Side-chain changes in a minibinder designed against a Vibrionaceae gamma-glutamylcyclotransferase

The starting design was a helical minibinder of 77 residues, modelled against a gamma-glutamylcyclotransferase from Vibrionaceae. Its first helix lay along a mostly helical surface of the target, and its second and third helices added contacts alongside. Nothing was measured in the laboratory: every structure was computed, and each effect was judged from the predicted interface.

Target sequence: MFYYFAYGSCMNLASLSDTLGVDVKTHVLGLSYLNDYKLKFNYPSIDFDYHYCNIAQAPNRRVEGTLFLLPDSALEPLREREEYWEGRYDEIQIQVTCDGKTYHDVLTYQAKAVADEEIFPGERYLGLLEQGLFDAQVSEQYHTEVMRHINRLHQEYKQTQVSAGPT

Starting binder sequence: NEDEDKLEKGAARFALLLQDFLDEAEEAAKSMSPEEAAEVKELMSSILKAYRAMPMEMRALFGLFDDDDDDDDDDYS

Predicted structure:
Amino acid sequence: MFYYFAYGSCMNLASLSDTLGVDVKTHVLGLSYLNDYKLKFNYPSIDFDYHYCNIAQAPNRRVEGTLFLLPDSALEPLREREEYWEGRYDEIQIQVTCDGKTYHDVLTYQAKAVADEEIFPGERYLGLLEQGLFDAQVSEQYHTEVMRHINRLHQEYKQTQVSAGPT
Amino acid sequence: NEDEDKLEKGAARFALLLQDFLDEAEEAAKSMSPEEAAEVKELMSSILKAYRAMPMEMRALFGLFDDDDDDDDDDYS
Repeated sequence: MFYYFAYGSCMNLASLSDTLGVDVKTHVLGLSYLNDYKLKFNYPSIDFDYHYCNIAQAPNRRVEGTLFLLPDSALEPLREREEYWEGRYDEIQIQVTCDGKTYHDVLTYQAKAVADEEIFPGERYLGLLEQGLFDAQVSEQYHTEVMRHINRLHQEYKQTQVSAGPT
Repeated sequence: NEDEDKLEKGAARFALLLQDFLDEAEEAAKSMSPEEAAEVKELMSSILKAYRAMPMEMRALFGLFDDDDDDDDDDYS
């Protein structure tokens, strides 16, 4: 068994269950908090003009996510999803608070090579992520902050596509 | 599968349209009287509560009013 903190599309219980081949709902410990970090969309897609979700250290900021207690057999499929063996996300150990209790040595993933700019993550990733926010039962304030952040990136993304003009 | 991808994209489109509406309403409220701004804020709060109660399938249906399949988004991450 190991503790795992999800802050991105892996908060989506249906998506994560498909990846791990188990019903992860029975492994949820609850809504959890990672202090002194913020979300950034700075991990570039290989195939698209999208950037995917990441965390970066940020004093006095907080990330909300899901704390899981997963069986050891889940580690390899999780690594495959995070592209750990390809060197794209690193495994790090963090401290999170769940239901007033502090958990140490919690596994999470942080992108290894990042861009300086943030870019809209695409509609499919956004759909996974927002359902993940619902599944994690994040605060209304956090949900709104994440959606405002992504919507600003969406407006910027549309502006870069206008200059490419179809004709 | 393709049906799930379409639902996720539809829900995402609705989320973005809603956020645009909320941002526009917040901006408009800056030029209102304090009483009118408070009414707008209370209405937005009620809309958000209703939105958060929707299952994804319902949110996806609202997004499908802007049904556009021209994005191929094979997900490699």

Along the first helix, the binder's Asp5, Glu8 and Arg13 formed salt bridges with the target's Arg124 or Glu123, while Asp23 and Glu26 paired with target Arg148. Between these groups lay binder Ala12, Leu16, Gln19 and Asp20. The binder's Tyr51, Arg52, Met56 and Arg59 covered a patch around target Glu130, Gln131 and Phe134. Each mutant was made from, and compared with, the best design at that point, called the parent sequence. All changes were in the binder.

The first mutant, L16H, replaced a leucine nestled among the target's Phe120, Leu126, Asn151 and His154. The change was predicted to be highly detrimental to binding. No reliable bound arrangement emerged, so the histidine's contacts could not be assessed. A polar ring probably suited this partly hydrophobic pocket less well than the leucine had.

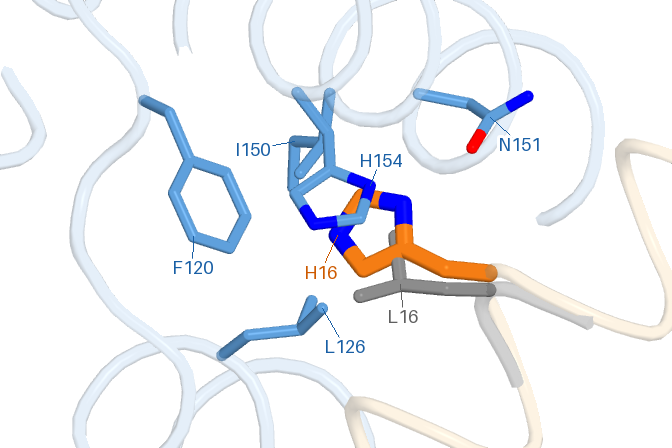
L16H overlaid on the parent's pose near target Phe120, Leu126, Ile150, Asn151 and His154, with the old side chain gray, the new one orange and target residues blue. Dashes in these pictures mark polar contacts in a single prediction; a bond that most other predictions lack is treated as absent in the text.

D73N altered an aspartate in the fourth helix that had no lasting contact with the target. It left the binder about equally good in the prediction. The asparagine also stayed clear of the target, suggesting that this charge mattered little. The parent was kept.

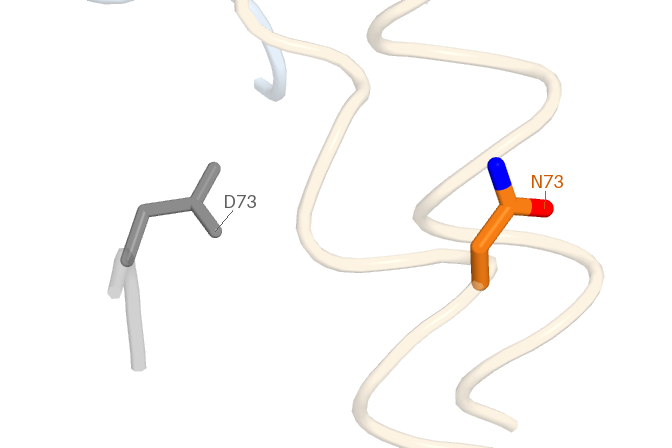
D73N, with the old binder overlaid on the new pose and no target residue near enough to draw.

D5F replaced an aspartate that lay against target Arg124 and formed a salt bridge with it. Binding was expected to increase, and this mutant became the parent sequence. The phenylalanine still rested on Arg124, although the salt bridges to that arginine from both position 5 and binder Glu8 were gone. An aromatic ring can stack favorably against arginine, which may have outweighed the lost ion pairs.

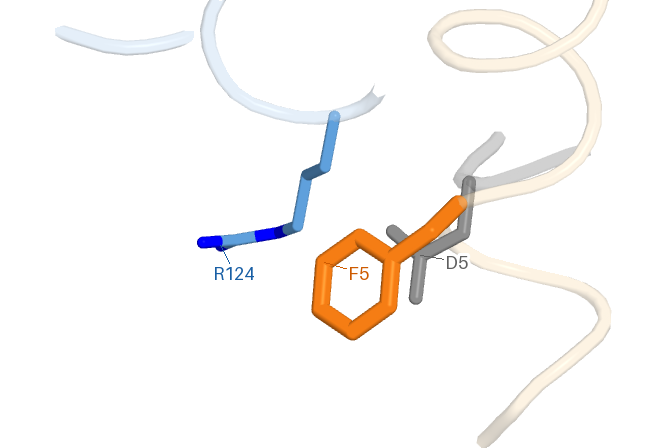
D5F beside target Arg124.

S77D changed the binder's last residue, a serine with no persistent target contact. It was predicted to be neutral for binding and was not retained. The aspartate found no partner either, and a salt bridge between binder Arg52 and target Glu140 disappeared at no evident cost.

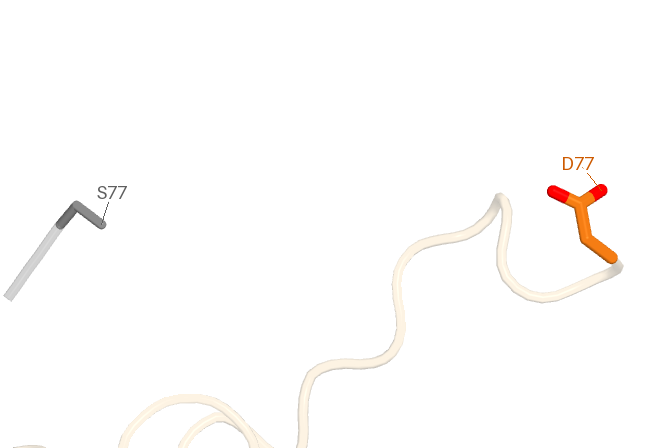
S77D, with the old binder overlaid on the new pose and no target residue within drawing range.

The next mutant combined K9Y, R13K and E26Y. In the parent, Lys9 leaned on target Glu123 and Arg124, Arg13 paired with Glu123, and Glu26 paired with target Arg148. The combination gave a weaker predicted binder and was set aside. Lys13 preserved its salt bridge, but Tyr9 reached only Glu123 and Tyr26 no longer engaged the target. Either tyrosine could have been responsible, though no change was isolated.

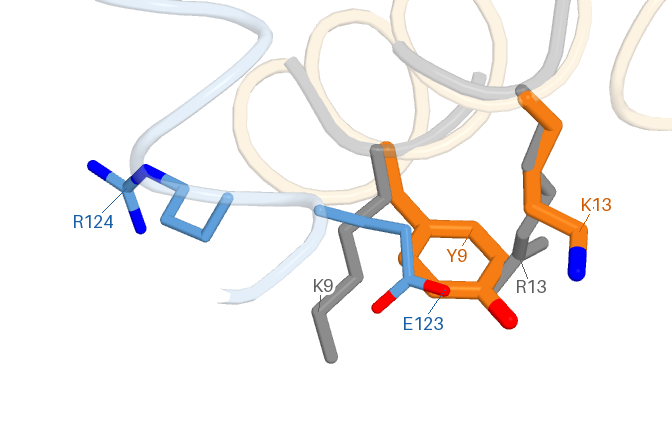
K9Y and R13K beside target Glu123 and Arg124.

F5M, Y51R and R59Y were then made together. Phe5 had rested on target Arg124, while Tyr51 and Arg59 both touched target Phe134 and hydrogen-bonded to target Glu130 and Gln131, respectively. Binding was expected to fall far below that of the parent sequence, which was kept. Met5 stayed on Arg124, and Arg51 paired with Glu130 and touched Phe134, but Tyr59 lost hold of the target. The binder also moved, trading several contacts for others. The loss of Arg59 was a plausible cause, but this mutant could not establish it.

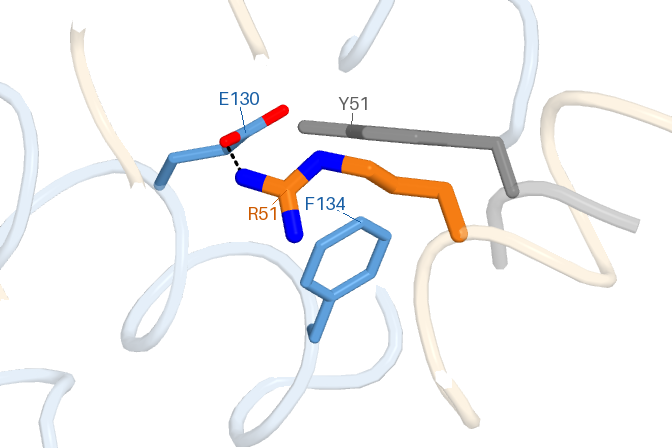
Y51R beside target Glu130 and Phe134.

M56L replaced a third-helix methionine that lay against target Gln131. Applied to this parent, it was predicted to be detrimental and was dropped. The leucine only grazed Gln131. Binder Glu8 gained a hydrogen bond to target Asn12, but Glu8, Lys9 and Ala12 each lost a contact along the first helix. The shorter, branched side chain may have seated this particular binder less well.

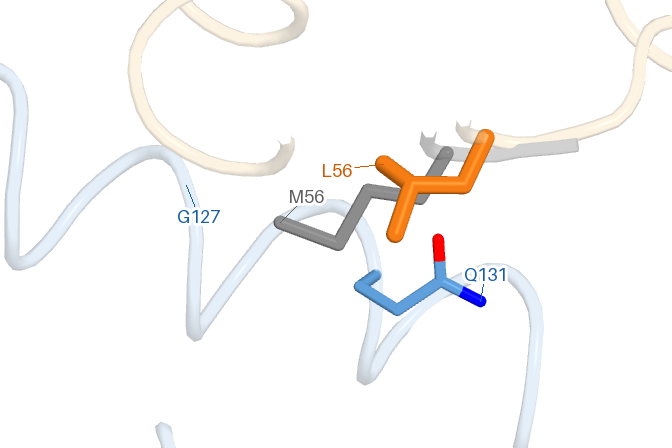
M56L near target Gly127 and Gln131.

Another mutant carried F5R, A12Q and L16I. The original residues had met target Arg124 (Phe5), Glu123 and Leu126 (Ala12), and the pocket around Phe120 (Leu16). These changes left a far weaker predicted binder, with no dependable model of the complex, and were discarded. Arg5 could have been repelled by Arg124, glutamine could have crowded the alanine's space, and isoleucine branches differently from leucine. These possibilities could not be separated.

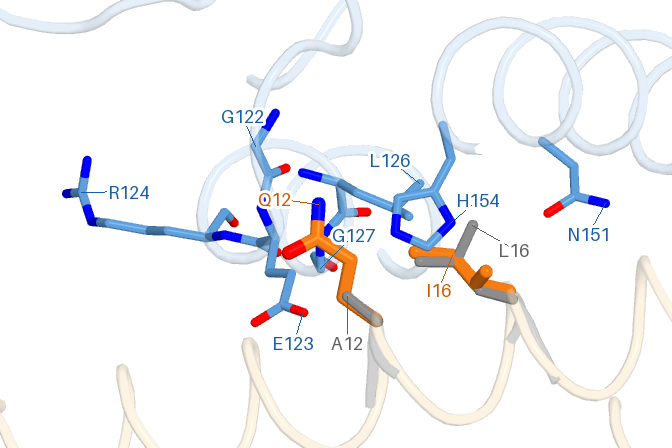
L16I and A12Q overlaid on the parent's pose, near target residues including Glu123, Leu126, Gly127, Asn151 and His154.

K9R exchanged the lysine lying across target Glu123 and Arg124. Binding was expected to stay level with the parent sequence, so lysine was kept. The arginine touched the same residues, suggesting that either long, basic side chain could serve here.

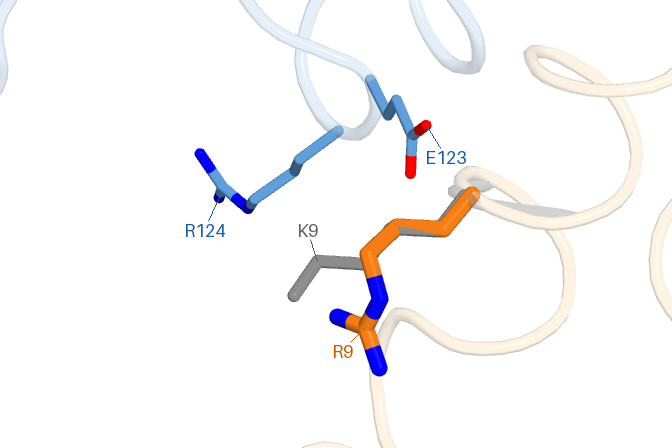
K9R beside target Glu123 and Arg124.

L16N returned to the leucine held by target Phe120, Leu126, Asn151 and His154. It was predicted to be severely detrimental and was rejected. The binder could not be placed on the target with any certainty. Because asparagine is close to leucine in size and branching, the result pointed to a need for nonpolar surface at this position.

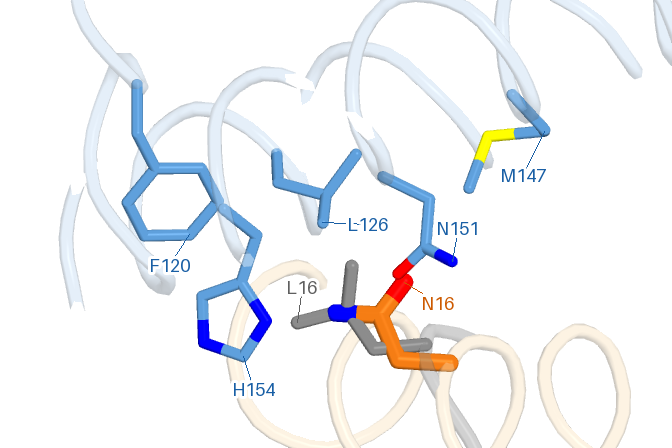
L16N overlaid on the parent's pose among target Phe120, Leu126, Met147, Asn151 and His154.

F5N, E8Y and R13K were introduced together. Phe5 had contacted target Arg124, Glu8 had lain over target Gly127 and Leu128, and Arg13 had paired with target Glu123. The result was a stronger predicted binder, which became the parent sequence. Asn5 remained against Arg124 and hydrogen-bonded to it, Tyr8 covered Gly127 and Leu128 while hydrogen-bonding to target Asn12, and Lys13 kept the salt bridge. The binder settled into a different position that brought its Glu4 near the like-charged target Asp18. The new hydrogen bonds and the broad tyrosine ring may have helped, but no single change could be credited.

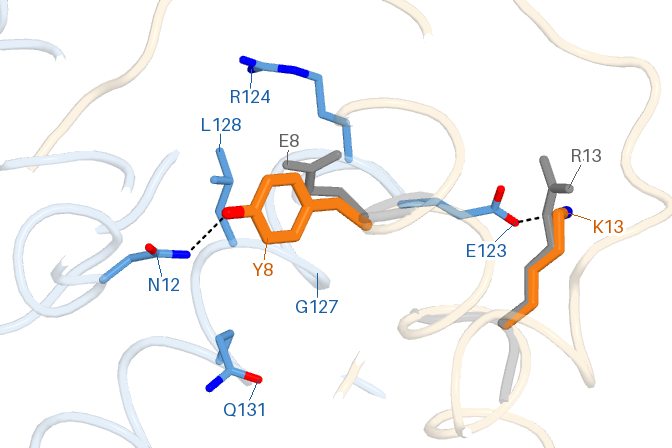
E8Y and R13K with target Asn12, Glu123, Arg124, Gly127, Leu128 and Gln131.

The following mutant carried Y8W, L16Q and E26W. Tyr8 had contacted target Asn12, Gly127 and Leu128, Leu16 had occupied its pocket, and Glu26 had paired with target Arg148. Binding was expected to decrease sharply, and the parent was kept. No credible complex was obtained. Given the earlier polar replacements of Leu16, the glutamine may have been enough to cause this, so little could be learned about the tryptophans.

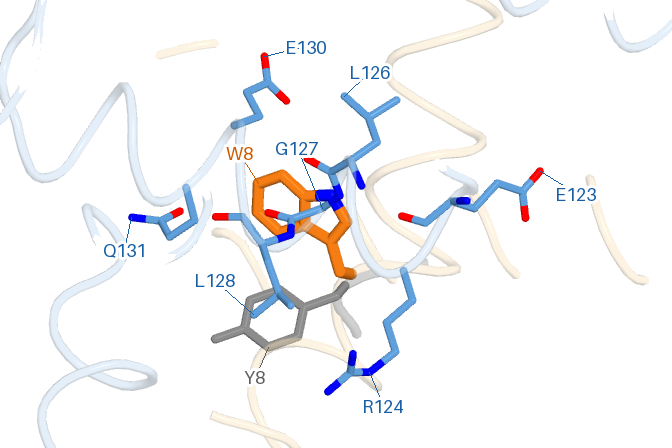
Y8W overlaid on the parent's pose, near target residues including Arg124, Gly127, Leu128 and Gln131.

D71L changed another fourth-helix aspartate that did not consistently reach the target. It was predicted to be neutral and was not adopted. Although the binder moved, the leucine also remained outside the interface, which probably explained the lack of effect.

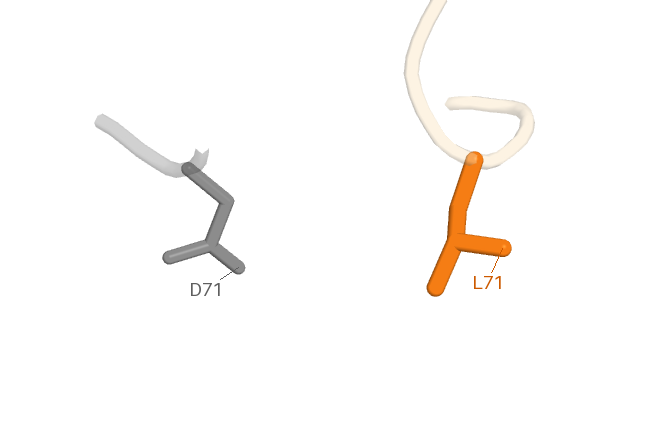
D71L, with the old binder overlaid on the new pose and no target residue close enough to show.

Y51R was next made alone, replacing the tyrosine that hydrogen-bonded to target Glu130 and touched Phe134. The mutant was about as good a predicted binder as its parent, and tyrosine was retained. Arg51 formed salt bridges with target Glu130 and Glu140, hydrogen-bonded to His143 and still touched Phe134. Meanwhile, binder Arg52 lost its packing against Phe134 and Glu140, so gains and losses may have cancelled. This suggested that F5M or R59Y had mattered more in the earlier combination, although the parent had since changed.

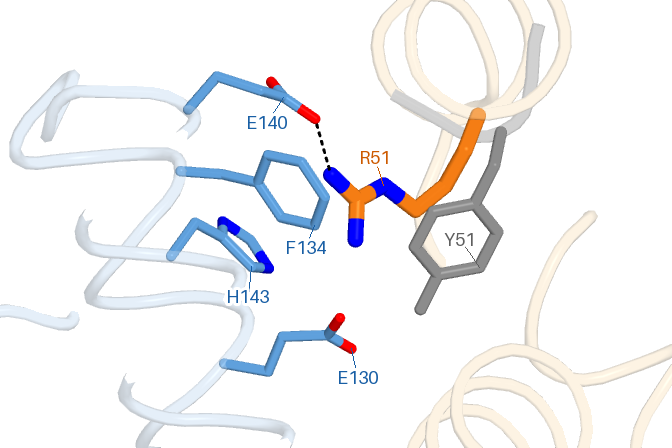
Y51R among target Glu130, Phe134, Glu140 and His143.

Q19F replaced a glutamine lying against target Met147, Arg148 and Asn151. Binding was expected to increase relative to the parent sequence, and the change was carried forward. The phenylalanine kept those neighbors and extended to target His143 and Thr144. As the binder adjusted its position, its Asp23 gained a hydrogen bond to Asn151, Arg59 paired with target Glu130, and Tyr51 moved from target Phe134 to His143. The ring probably covered the methionine and the adjoining helix surface more fully than glutamine could.

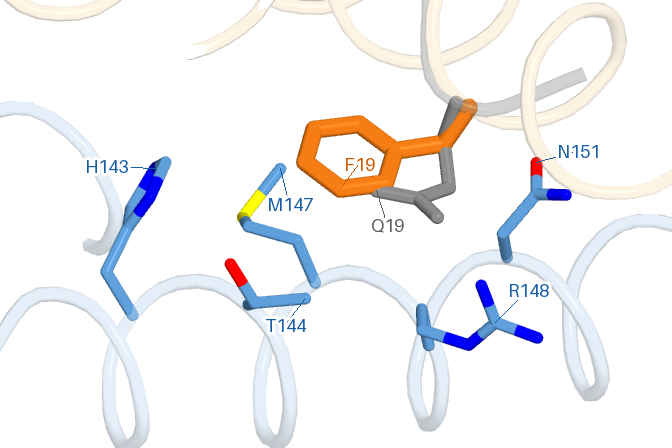
Q19F against target His143, Thr144, Met147, Arg148 and Asn151.

F21Q, M56L and M58E were combined in the next mutant. Of the original residues, only Met56 had a regular target partner, Gln131. The set was predicted to be neutral and was not kept. Gln21 and Glu58 stayed away from the target, and Leu56 again only brushed Gln131. Binder Tyr8 and Tyr51 gained contacts while Phe19 and Asp20 lost some. The earlier cost of M56L thus appeared to depend on the surrounding sequence.

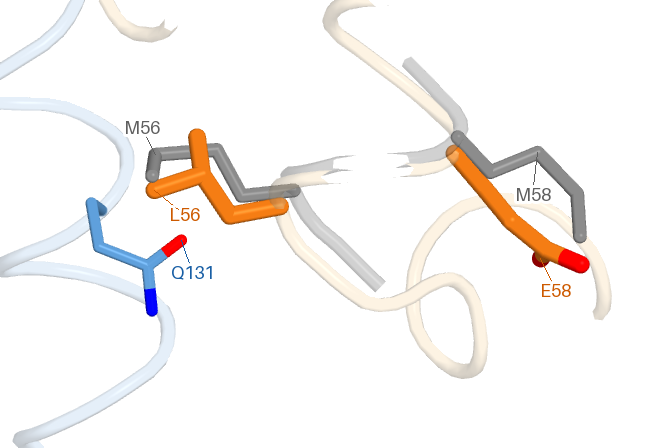
M56L and M58E, shown with target Gln131.

A15S changed an alanine that made only glancing contact with target Glu130 and Met147. It left predicted binding essentially unchanged and was not adopted. The serine hydrogen-bonded to Glu130, and binder Lys13 and Tyr51 gained interactions. The contacts did not explain why this brought no benefit, though a new hydrogen bond often merely replaces one to water.

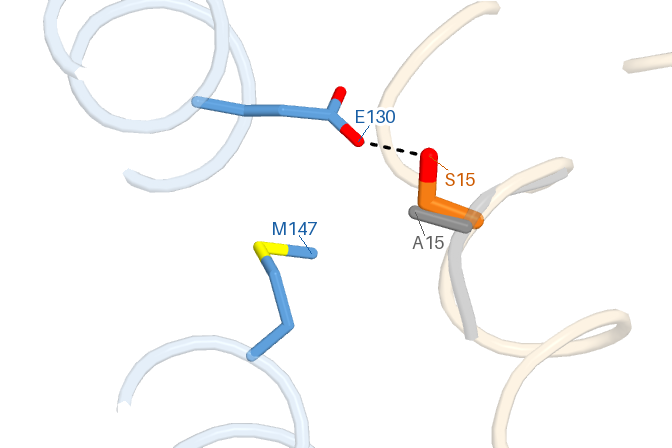
A15S beside target Glu130 and Met147.

The best design overall was the mutant obtained with Q19F, which differed from the start by D5N, E8Y, R13K and Q19F. It was predicted to bind far better than the starting design, and its interface was modelled with confidence.

Final binder sequence: NEDENKLYKGAAKFALLLFDFLDEAEEAAKSMSPEEAAEVKELMSSILKAYRAMPMEMRALFGLFDDDDDDDDDDYS

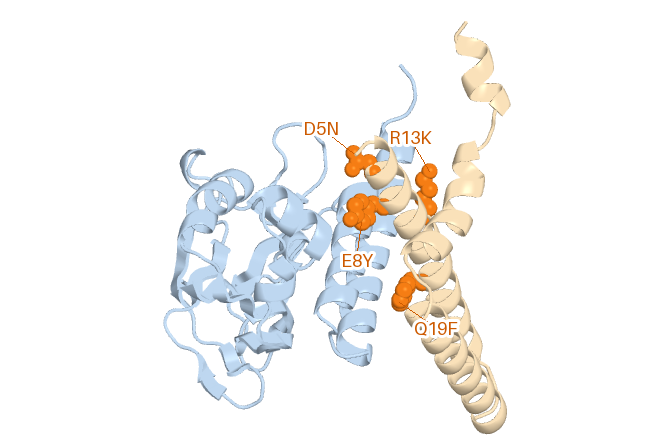
The final complex, with the target pale blue, the binder pale orange and the side chains that differ from the start as orange spheres.

Taken together, the predictions favored a first helix anchored by Leu16 in the pocket formed by target Phe120, Leu126, Asn151 and His154, with an aromatic ring at binder position 19 over target Met147. Near the start of that helix, they favored phenylalanine over aspartate at position 5, and then Asn5, Tyr8 and Lys13 as a set, facing target Arg124, Leu128 and Glu123, respectively. Binder position 9 accepted lysine or arginine, and position 51 accepted tyrosine or arginine, both able to interact with target Glu130.

The best design also retained a small Ala12, the acidic Asp20, Asp23 and Glu26 facing target Asn151, Gln155 and Arg148, and Arg52, Met56 and Arg59 around target Gln131 and Phe134. Of these, only Met56 was changed alone, so support for the others was indirect. The predictions argued most strongly against polar residues at binder position 16. They also showed no advantage in altering the binder's acidic tail, or in adding salt bridges and hydrogen bonds for their own sake.